# Mutating a minibinder against the bacterial ribonuclease P protein

The target is the protein component of bacterial ribonuclease P.

Target sequence: MVHGDIKKNKTIGRLKKRADFLRLNRTQTKWITPSFVLQVDKSASENKQNFGVTVTKKTAPKAVSRNRIKRRLRHLASQYLPEFGKDSCDYVFIGREAALELGFQQMAKDLKWALKRLECLADQS

Starting binder sequence: EEASEEDQKRMVKFIREFQKNYSGPIEDNEEDIEFAHRIFKAEYKSNISYKAFKKAFRKGLKEVKKELQ

In silico complex, binder last:
């Protein structure tokens, strides 16, 4: 039996189409961190959030490394974007080498900072 | 404490690229400089301390601003 206060468990969808990644790649709304570049499109569908993750072979030539970066950034996004990020935004993380090993607490701080600088922090009152 | 000669040479280029290609304008405040420090270390695999980075970075910002006059 489940009783109790249901904390807002917003979920975030996934960008899957190549056209979505191309759209985000053209955005002027982007910010760099040690672990990723964050690209944002602020005109996404009302009350929805979606994200995608890419990692280039230039960043990580080995497939196992690219998959590890993608996995870690997907976890980061799924856990923190619903809390930190504005609704009606789509996000792409372009992975960087530090995402292989940087701690999640630090990556979350970096994500929140990037969102602040891009004026995409969820309203907190 | 001072940045290595290699890191000093990198600083103006780093600032130009940081302002141009990946991020909005960096302001001369502690949060922005701390963030830039961590990106610089990752980009160049540098061991530069924060104190040395902050000094070199502020000098580089002044140089970049003079070029925009």
């Amino acid at each position: 039996m489940v009783h109790g206060d249901i904390k807002k468990n917003k979920t975030i969808g996934r960008l899957k189409k190549r056209a979505d990644f191309l759209r985000l790649n053209r955005t002027q709304t982007k910010w760099i961190t040690p672990s990723f570049v964050l690209q944002v499109d602020k005109s996404a569908s009302e009350n929805k959030q979606n994200f995608g993750v890419t990692v280039t072979k230039k960043t990580a030539p080995k497939a196992v490394s690219r998959n590890r970066i993608k996995r870690r950034l997907r976890h980061l996004a799924s856990q923190y974007l619903p809390e930190f990020g504005k609704d009606s935004c789509d996000y792409v993380f372009i992975g960087r080498e530090a995402a292989l090993e940087l701690g999640f607490q630090q990556m979350a701080k970096d994500l929140k900072w990037a969102l602040k600088r891009l004026e995409c922090l969820a309203d907190q009152s | 404490e001072e940045a290595s000669e290699e890191d000093q040479k990198r600083m103006v280029k780093f600032i130009r690229e940081f302002q141009k290609n990946y991020s909005g304008p960096i302001e001369d405040n502690e949060e922005d400089i701390e963030f830039a420090h961590r990106i610089f270390k990752a980009e160049y695999k540098s061991n530069i301390s924060y104190k040395a980075f902050k000094k070199a970075f502020r000098k580089g910002l002044k140089e970049v601003k003079k070029e925009l006059q």

All structures and outcomes here are computed predictions, and none has been tested at the bench.

## Round 1: D32E

Carrying D32E, the binder is predicted to interact with the target more weakly than the starting design does. D32, on the binder's second helix, forms a salt bridge with target R117. Glutamate keeps the charge and adds a methylene, yet the variant cannot be placed reliably on the target. The reach of the side chain probably matters here. D32 stays.

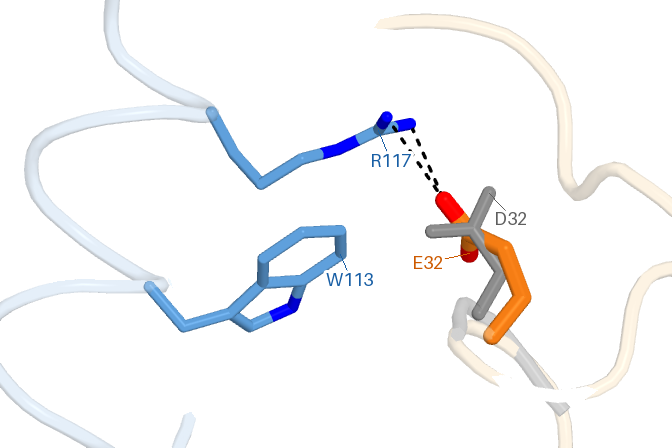
D32E near target W113 and R117, with the old side chain in gray, the new one in orange and target residues in blue. Each close-up shows one of several predicted models, with close polar atoms joined by dashes; the text goes by what most predictions agree on, which may be fewer bonds.

## Round 2: R38S

The R38S variant's affinity is estimated to be lower than the starting design's. Binder R38, also on helix 2, lies against target P34 and Q106 and pairs with D110. Serine is presumably too short to cover that patch, though the modelled complex is too uncertain to show what it does instead. The mutation is dropped.

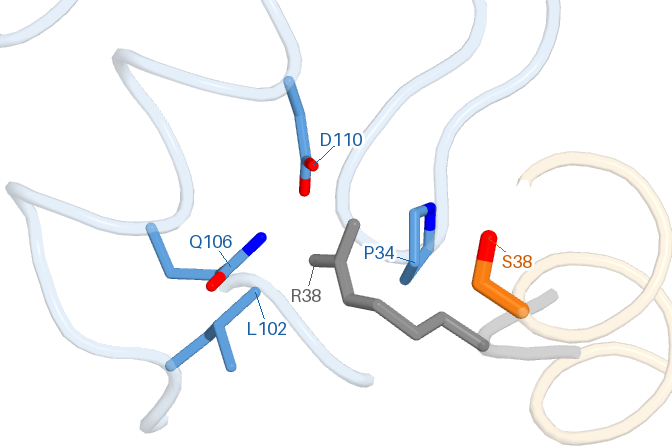
R38S with target P34, L102, Q106 and D110.

## Round 3: R38Y

The R38Y variant shows reduced predicted binding, so the starting design stands. Tyrosine offers bulk, but cannot replace arginine's salt bridge to target D110, and no dependable binding mode emerges. In this background, size alone seems insufficient.

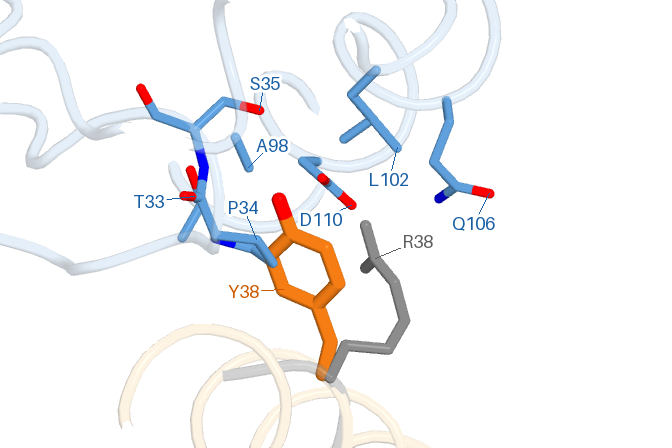
R38Y laid onto the earlier design's pose, with target T33, P34, S35, A98, L102, Q106 and D110.

## Round 4: I26L

Due to I26L, the modelled interaction is greatly reinforced, and this becomes the best design so far. Position 26 lies in the loop between the binder's first two helices. Isoleucine only grazes target R117, while leucine grazes target W31. Elsewhere, binder D32 gains a hydrogen bond to target W113.

Such light contact hardly explains so large a gain. Leucine branches farther from the backbone than isoleucine, so it may let the loop settle in a way that seats its neighbours better.

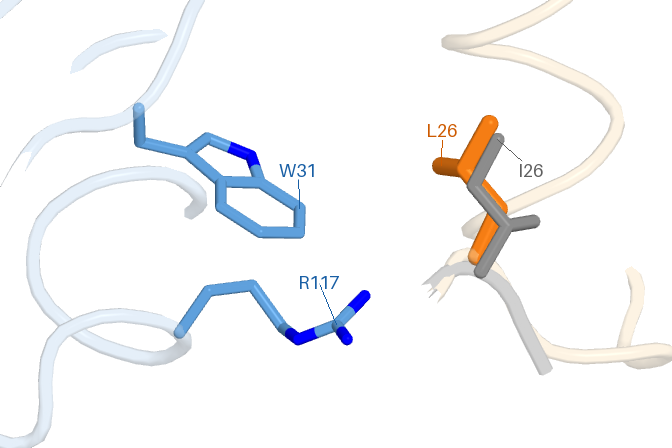
I26L with target W31 and R117.

## Round 5: E17Y + N21H + L26I

The model says E17Y + N21H + L26I greatly weakens the interface, so the set is discarded. On binder helix 1, position 17 makes no lasting contact with either side chain, and position 21 just brushes target K30 either way. Restoring isoleucine at 26 removes the light touch on target W31, and binder S23 loses its hydrogen bonds to the backbone of target Q28 and K30. Round 4 makes the reversion the natural suspect, but the other mutations may contribute.

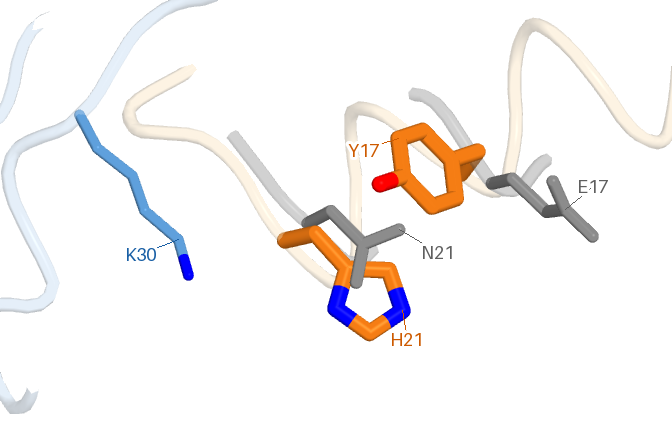
N21H and E17Y with target K30.

## Round 6: F18W

Carrying F18W, the binder forms a predicted interaction that roughly matches that of the best design so far. F18, on helix 1, rests against target W31 and I32. Tryptophan keeps these contacts and also reaches target W113. There seems to be room for a larger ring but little reward for it, and F18 stays.

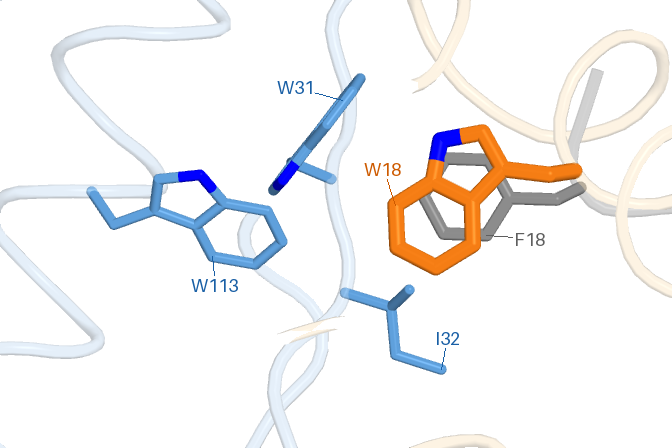
F18W with target W31, I32 and W113.

## Round 7: F18N

The F18N variant's affinity is estimated to be lower than that of the best design so far. Asparagine still meets target W31 but loses I32. Binder S23 also gives up its hydrogen bonds to the target backbone at Q28 and K30, although the backbone of binder G24 gains one to target R117. A small polar amide is probably a poor cover for this hydrophobic patch, and it is not kept.

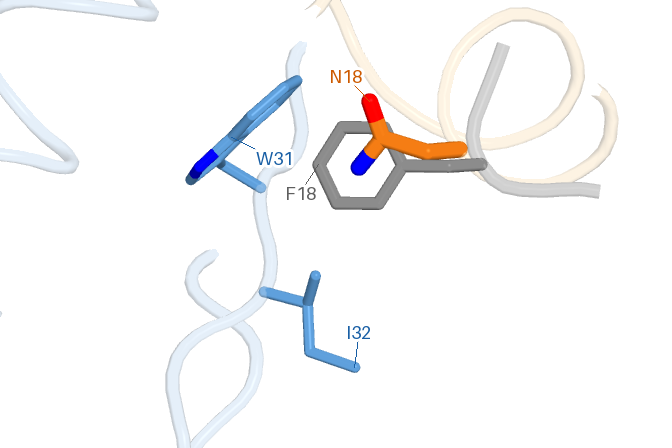
F18N with target W31 and I32.

## Round 8: E31Q + D32I + K45Y

The E31Q + D32I + K45Y variant shows sharply reduced binding in the prediction and is set aside. Beforehand, binder E31 leans on target W113 and pairs with K116, binder D32 bonds to target W113 and R117, and the binder's loop residue K45 skims target E97. Afterwards, the binder has no trustworthy placement. Removing both acids opposite a basic stretch of target helix is a plausible cause, though no mutation is tested alone.

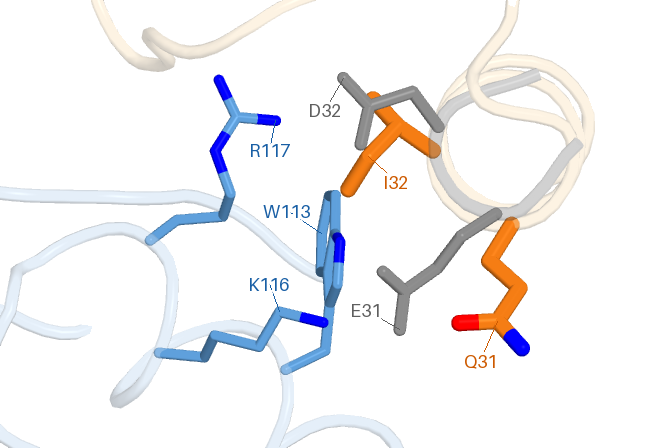
D32I and E31Q laid onto the earlier design's pose, with target W113, K116 and R117.

## Round 9: E34A

With E34A, the computed strength of the interaction is essentially undisturbed. Neither side chain at this helix 2 position holds a steady contact with the target. Nearby, binder F35 trades target D110 for W31 and T33, binder E31 loses its salt bridge to target K116, and binder D32 loses its hydrogen bond to target W113. These shifts may cancel or simply matter little. E34 stays.

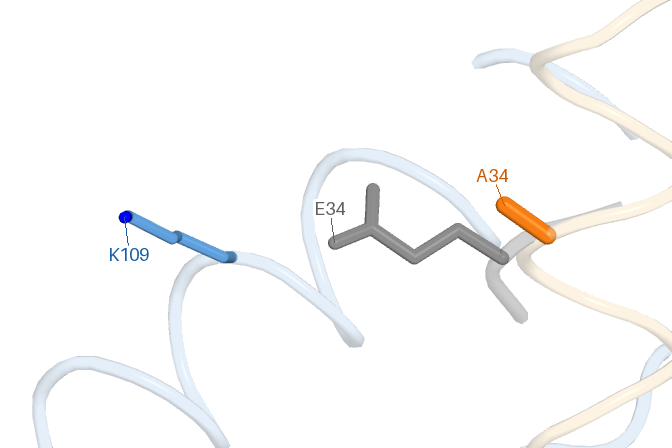
E34A with target K109.

## Round 10: F18P

The model says F18P severely weakens the interface. The ring that covers target W31 and I32 is gone, and the variant finds no convincing binding mode. Proline also lacks the backbone NH needed for helical hydrogen bonding, so it probably distorts binder helix 1 as well. The I26L design remains the best so far.

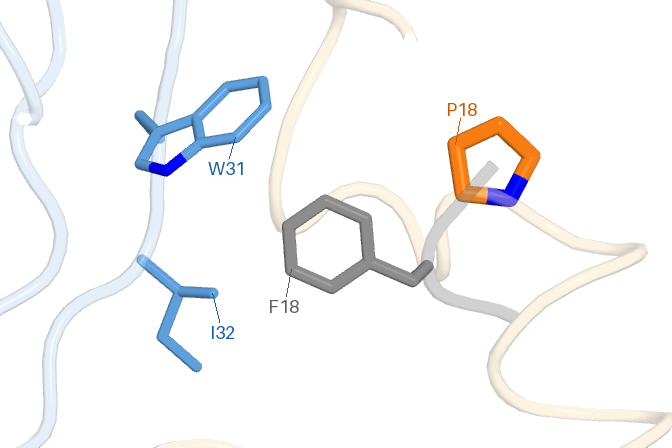
F18P with target W31 and I32.

## Round 11: F35K

Carrying F35K, the binder is predicted to interact far more strongly than the best design so far, and the mutation joins I26L. F35, on helix 2, presses against target D110 and W113, which puts a nonpolar ring beside a carboxylate. Lysine still lies against W113 and forms a salt bridge with D110. The gain could come from the new charge pair or from removing an ill-suited ring, and this round cannot separate the two.

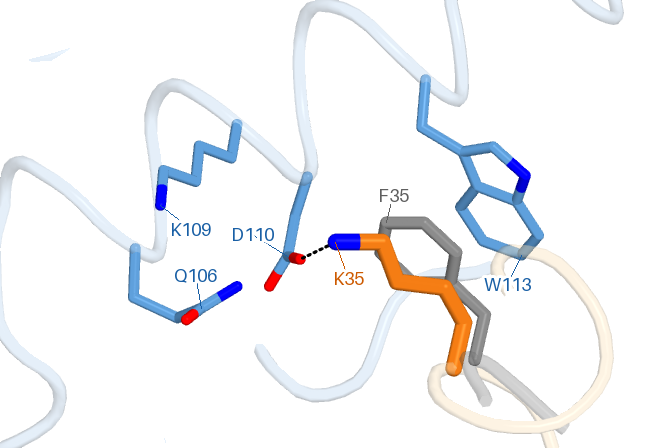
F35K with target Q106, K109, D110 and W113.

## Round 12: I39L

The I39L variant's affinity is estimated to be lower than that of the best design so far, so I39 stays. From binder helix 2, both isomers contact target I32, T33, P34 and W113. The contacts do not explain the loss, which may reflect a subtle difference in fit.

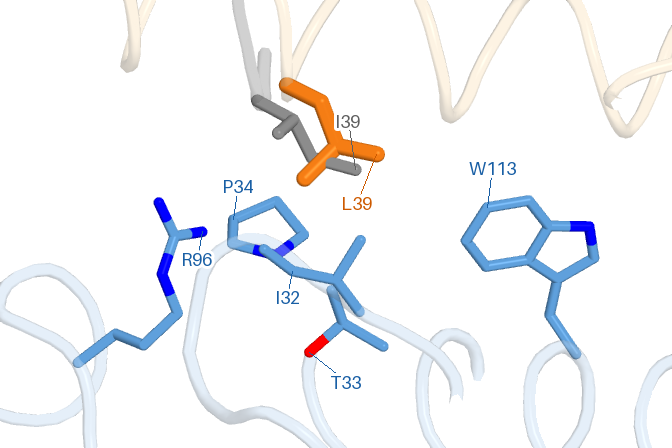
I39L with target I32, T33, P34, R96 and W113.

## Round 13: K35G

The K35G variant shows about the same predicted binding as the best design so far. Glycine gives up the salt bridge to target D110 and scarcely reaches W113. Binder L26 moves from target W113 to W31, and binder K45 loses a salt bridge to target E97.

If having no side chain does about as well as lysine, the gain in round 11 probably owes more to removing phenylalanine than to adding a charge. The design carried forward still has K35.

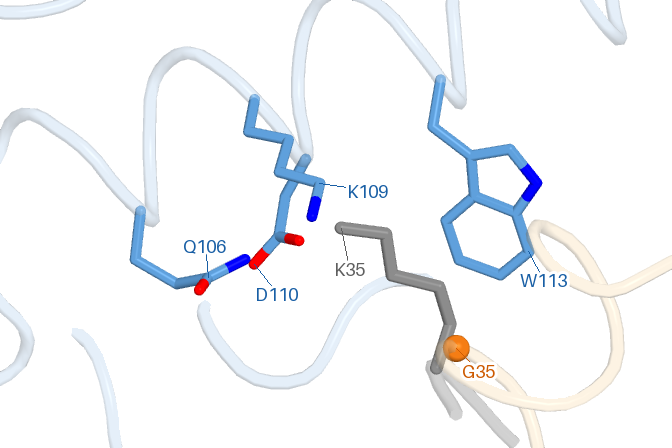
K35G with target Q106, K109, D110 and W113.

## Round 14: F18I + K35G + I39L

Due to F18I + K35G + I39L, the predicted interaction is reinforced, and all three join I26L in the best design so far. Binder I18 keeps target W31 but loses I32. Binder G35 drops the salt bridge to target D110 and only skims W113, while binder L39 holds target I32, T33 and P34 but leaves W113.

Meanwhile, the backbone of binder S23 and G24 gains hydrogen bonds to target R117, binder L26 shifts from target W113 to W31, and binder R38 leaves target P34. Smaller side chains may let the loop approach more closely. No single mutation earns the credit: alone, K35G is neutral and I39L is harmful, so their effects appear to depend on context.

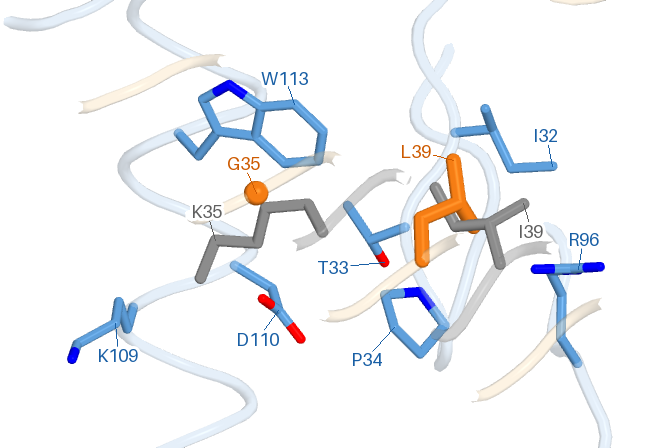
I39L and K35G with target I32, T33, P34, R96, K109, D110 and W113.

## Round 15: I18K + Y22A + P25K

The model says I18K + Y22A + P25K greatly weakens the interface, and none is kept. Binder K18 exchanges packing on target W31 for a position near the like-charged target R96. In the binder's loop, Y22 spans target K30, W31, I32 and V37, whereas alanine reaches only W31. Position 25 keeps its backbone hydrogen bond to target R117, but binder S23 and G24 lose theirs, and binder A42 leaves target P34.

New packing of binder S23 on target T29 and binder L26 on target W113 does not compensate. Charge repulsion and the missing aromatic ring are both likely contributors.

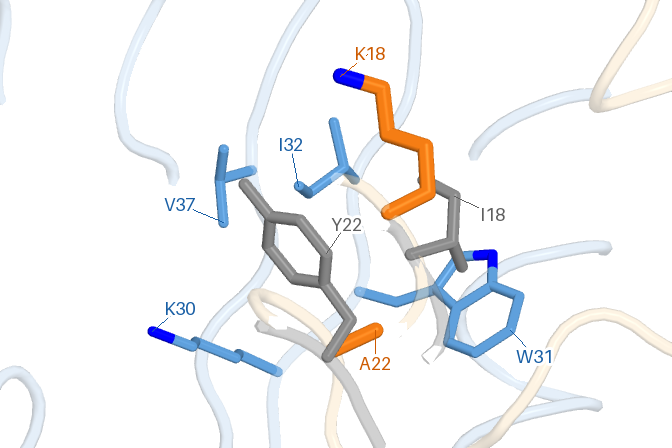
Y22A and I18K with target K30, W31, I32 and V37.

## Round 16: S23M + D32N + A42S

Carrying S23M + D32N + A42S, the binder is expected to bind about as well as the best design so far, which stays in place. Binder M23 trades serine's side-chain hydrogen bonds to the backbone of target Q28 and K30 for packing on target T29 and L118, keeping its own backbone bonds. Binder N32 retains the hydrogen bond to target W113 without the salt bridge to R117. On helix 2, S42 touches target P34 as alanine does.

Target R117 loses its bond to binder G24 but pairs with binder E27, which may make up for the charge missing at position 32.

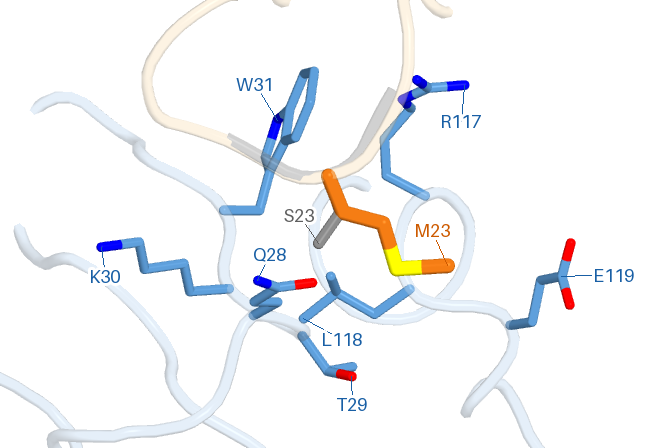
S23M with target Q28, T29, K30, W31, R117, L118 and E119.

## Round 17: L26V

The L26V variant's affinity is estimated to be lower than that of the best design so far, so L26 stays. Valine still sits against target W31, but binder G24 loses its backbone hydrogen bond to target R117. Like isoleucine, valine branches at the beta carbon, which supports the idea that branching close to the backbone hampers this loop.

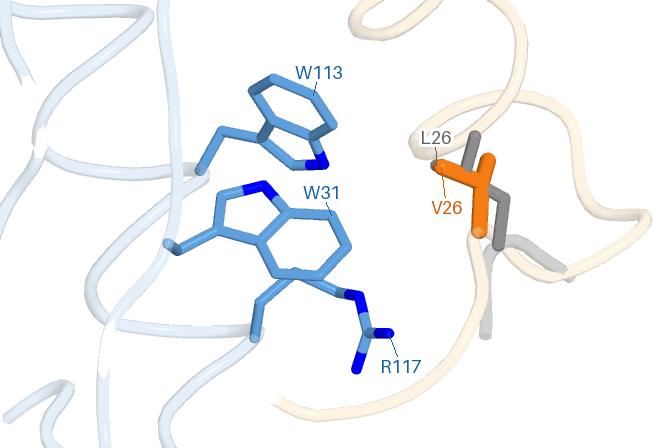
L26V with target W31, W113 and R117.

## Round 18: R38F

The R38F variant shows essentially unchanged predicted binding and is not adopted. Binder R38 contacts target Q106 and pairs with D110, but also lies near the positive target K109. Phenylalanine nestles against target P34, L102, Q106 and D110. Broader packing and relief from repulsion may offset the lost salt bridge. Tyrosine's poorer result in round 3 could reflect its hydroxyl or the different background.

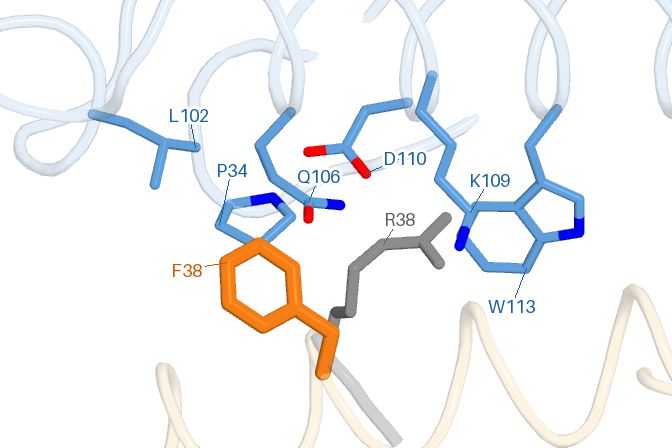
R38F with target P34, L102, Q106, K109, D110 and W113.

## Round 19: I18V + Y22R + A42S

Due to I18V + Y22R + A42S, the modelled interaction is badly undermined, and the set is dropped. Binder V18 loses target W31 and only brushes I32. Binder R22 abandons the target's K30, W31, I32 and V37 patch to lie against and hydrogen bond with Q28, while binder S42 still meets target P34. Binder S23 now rests on target W31 but loses hydrogen bonds to Q28, K30 and R117.

Since A42S is tolerated within the round 16 combination, the changes at 18 and 22 are the likelier causes.

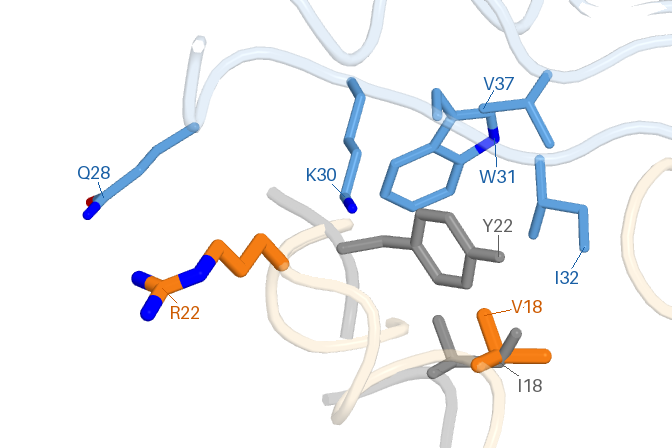
Y22R and I18V with target Q28, K30, W31, I32 and V37.

## What this target wants from a binder

The best design overall comes from round 14. It differs from the start by F18I + I26L + F35G + I39L and is predicted to bind far better.

Final binder sequence: EEASEEDQKRMVKFIREIQKNYSGPLEDNEEDIEGAHRLFKAEYKSNISYKAFKKAFRKGLKEVKKELQ

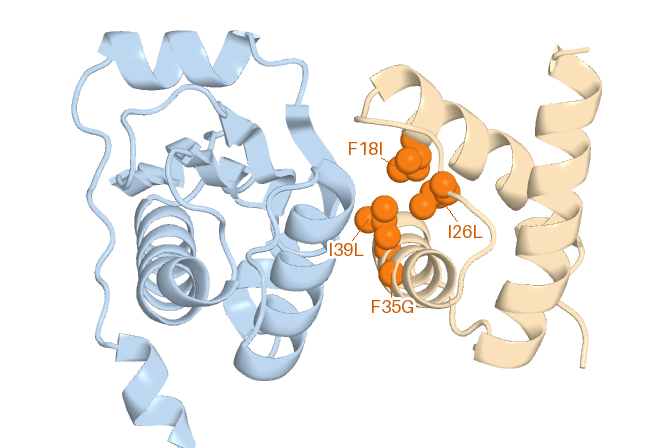
The final complex, with the target in pale blue, the binder in pale orange and side chains that differ from the start as orange spheres.

The predictions favor hydrophobic cover for the target surface around W31, I32, P34 and V37, supplied by binder I18, Y22, L39 and A42. Position 18 accepts phenylalanine, tryptophan or, in combination, isoleucine. Tyrosine at 22 looks worth keeping, although it is only replaced alongside other mutations. The better isomer at 39 depends on the surrounding sequence.

They also favor a binder loop whose backbone at 23 to 25 can hydrogen bond to target R117, with S23 bonding to the target backbone at Q28 and K30. Leucine at 26 appears to support this arrangement best.

Along binder helix 2, the favored design pairs E31, D32, R38 and E43 with target K116, R117, D110 and R96, respectively. Individual salt bridges can be traded when other contacts appear, as with asparagine at 32 or phenylalanine at 38. Position 35 takes lysine or glycine.

On the binder, the predictions argue against phenylalanine at 35, beta-branched residues at 26, and proline or small polar residues at 18. They also disfavor glutamate at 32 and serine or tyrosine at 38, at least in the starting background. On the less direct evidence of combined mutations, they discourage positive charges at 18 or 22 and removing both acids at 31 and 32.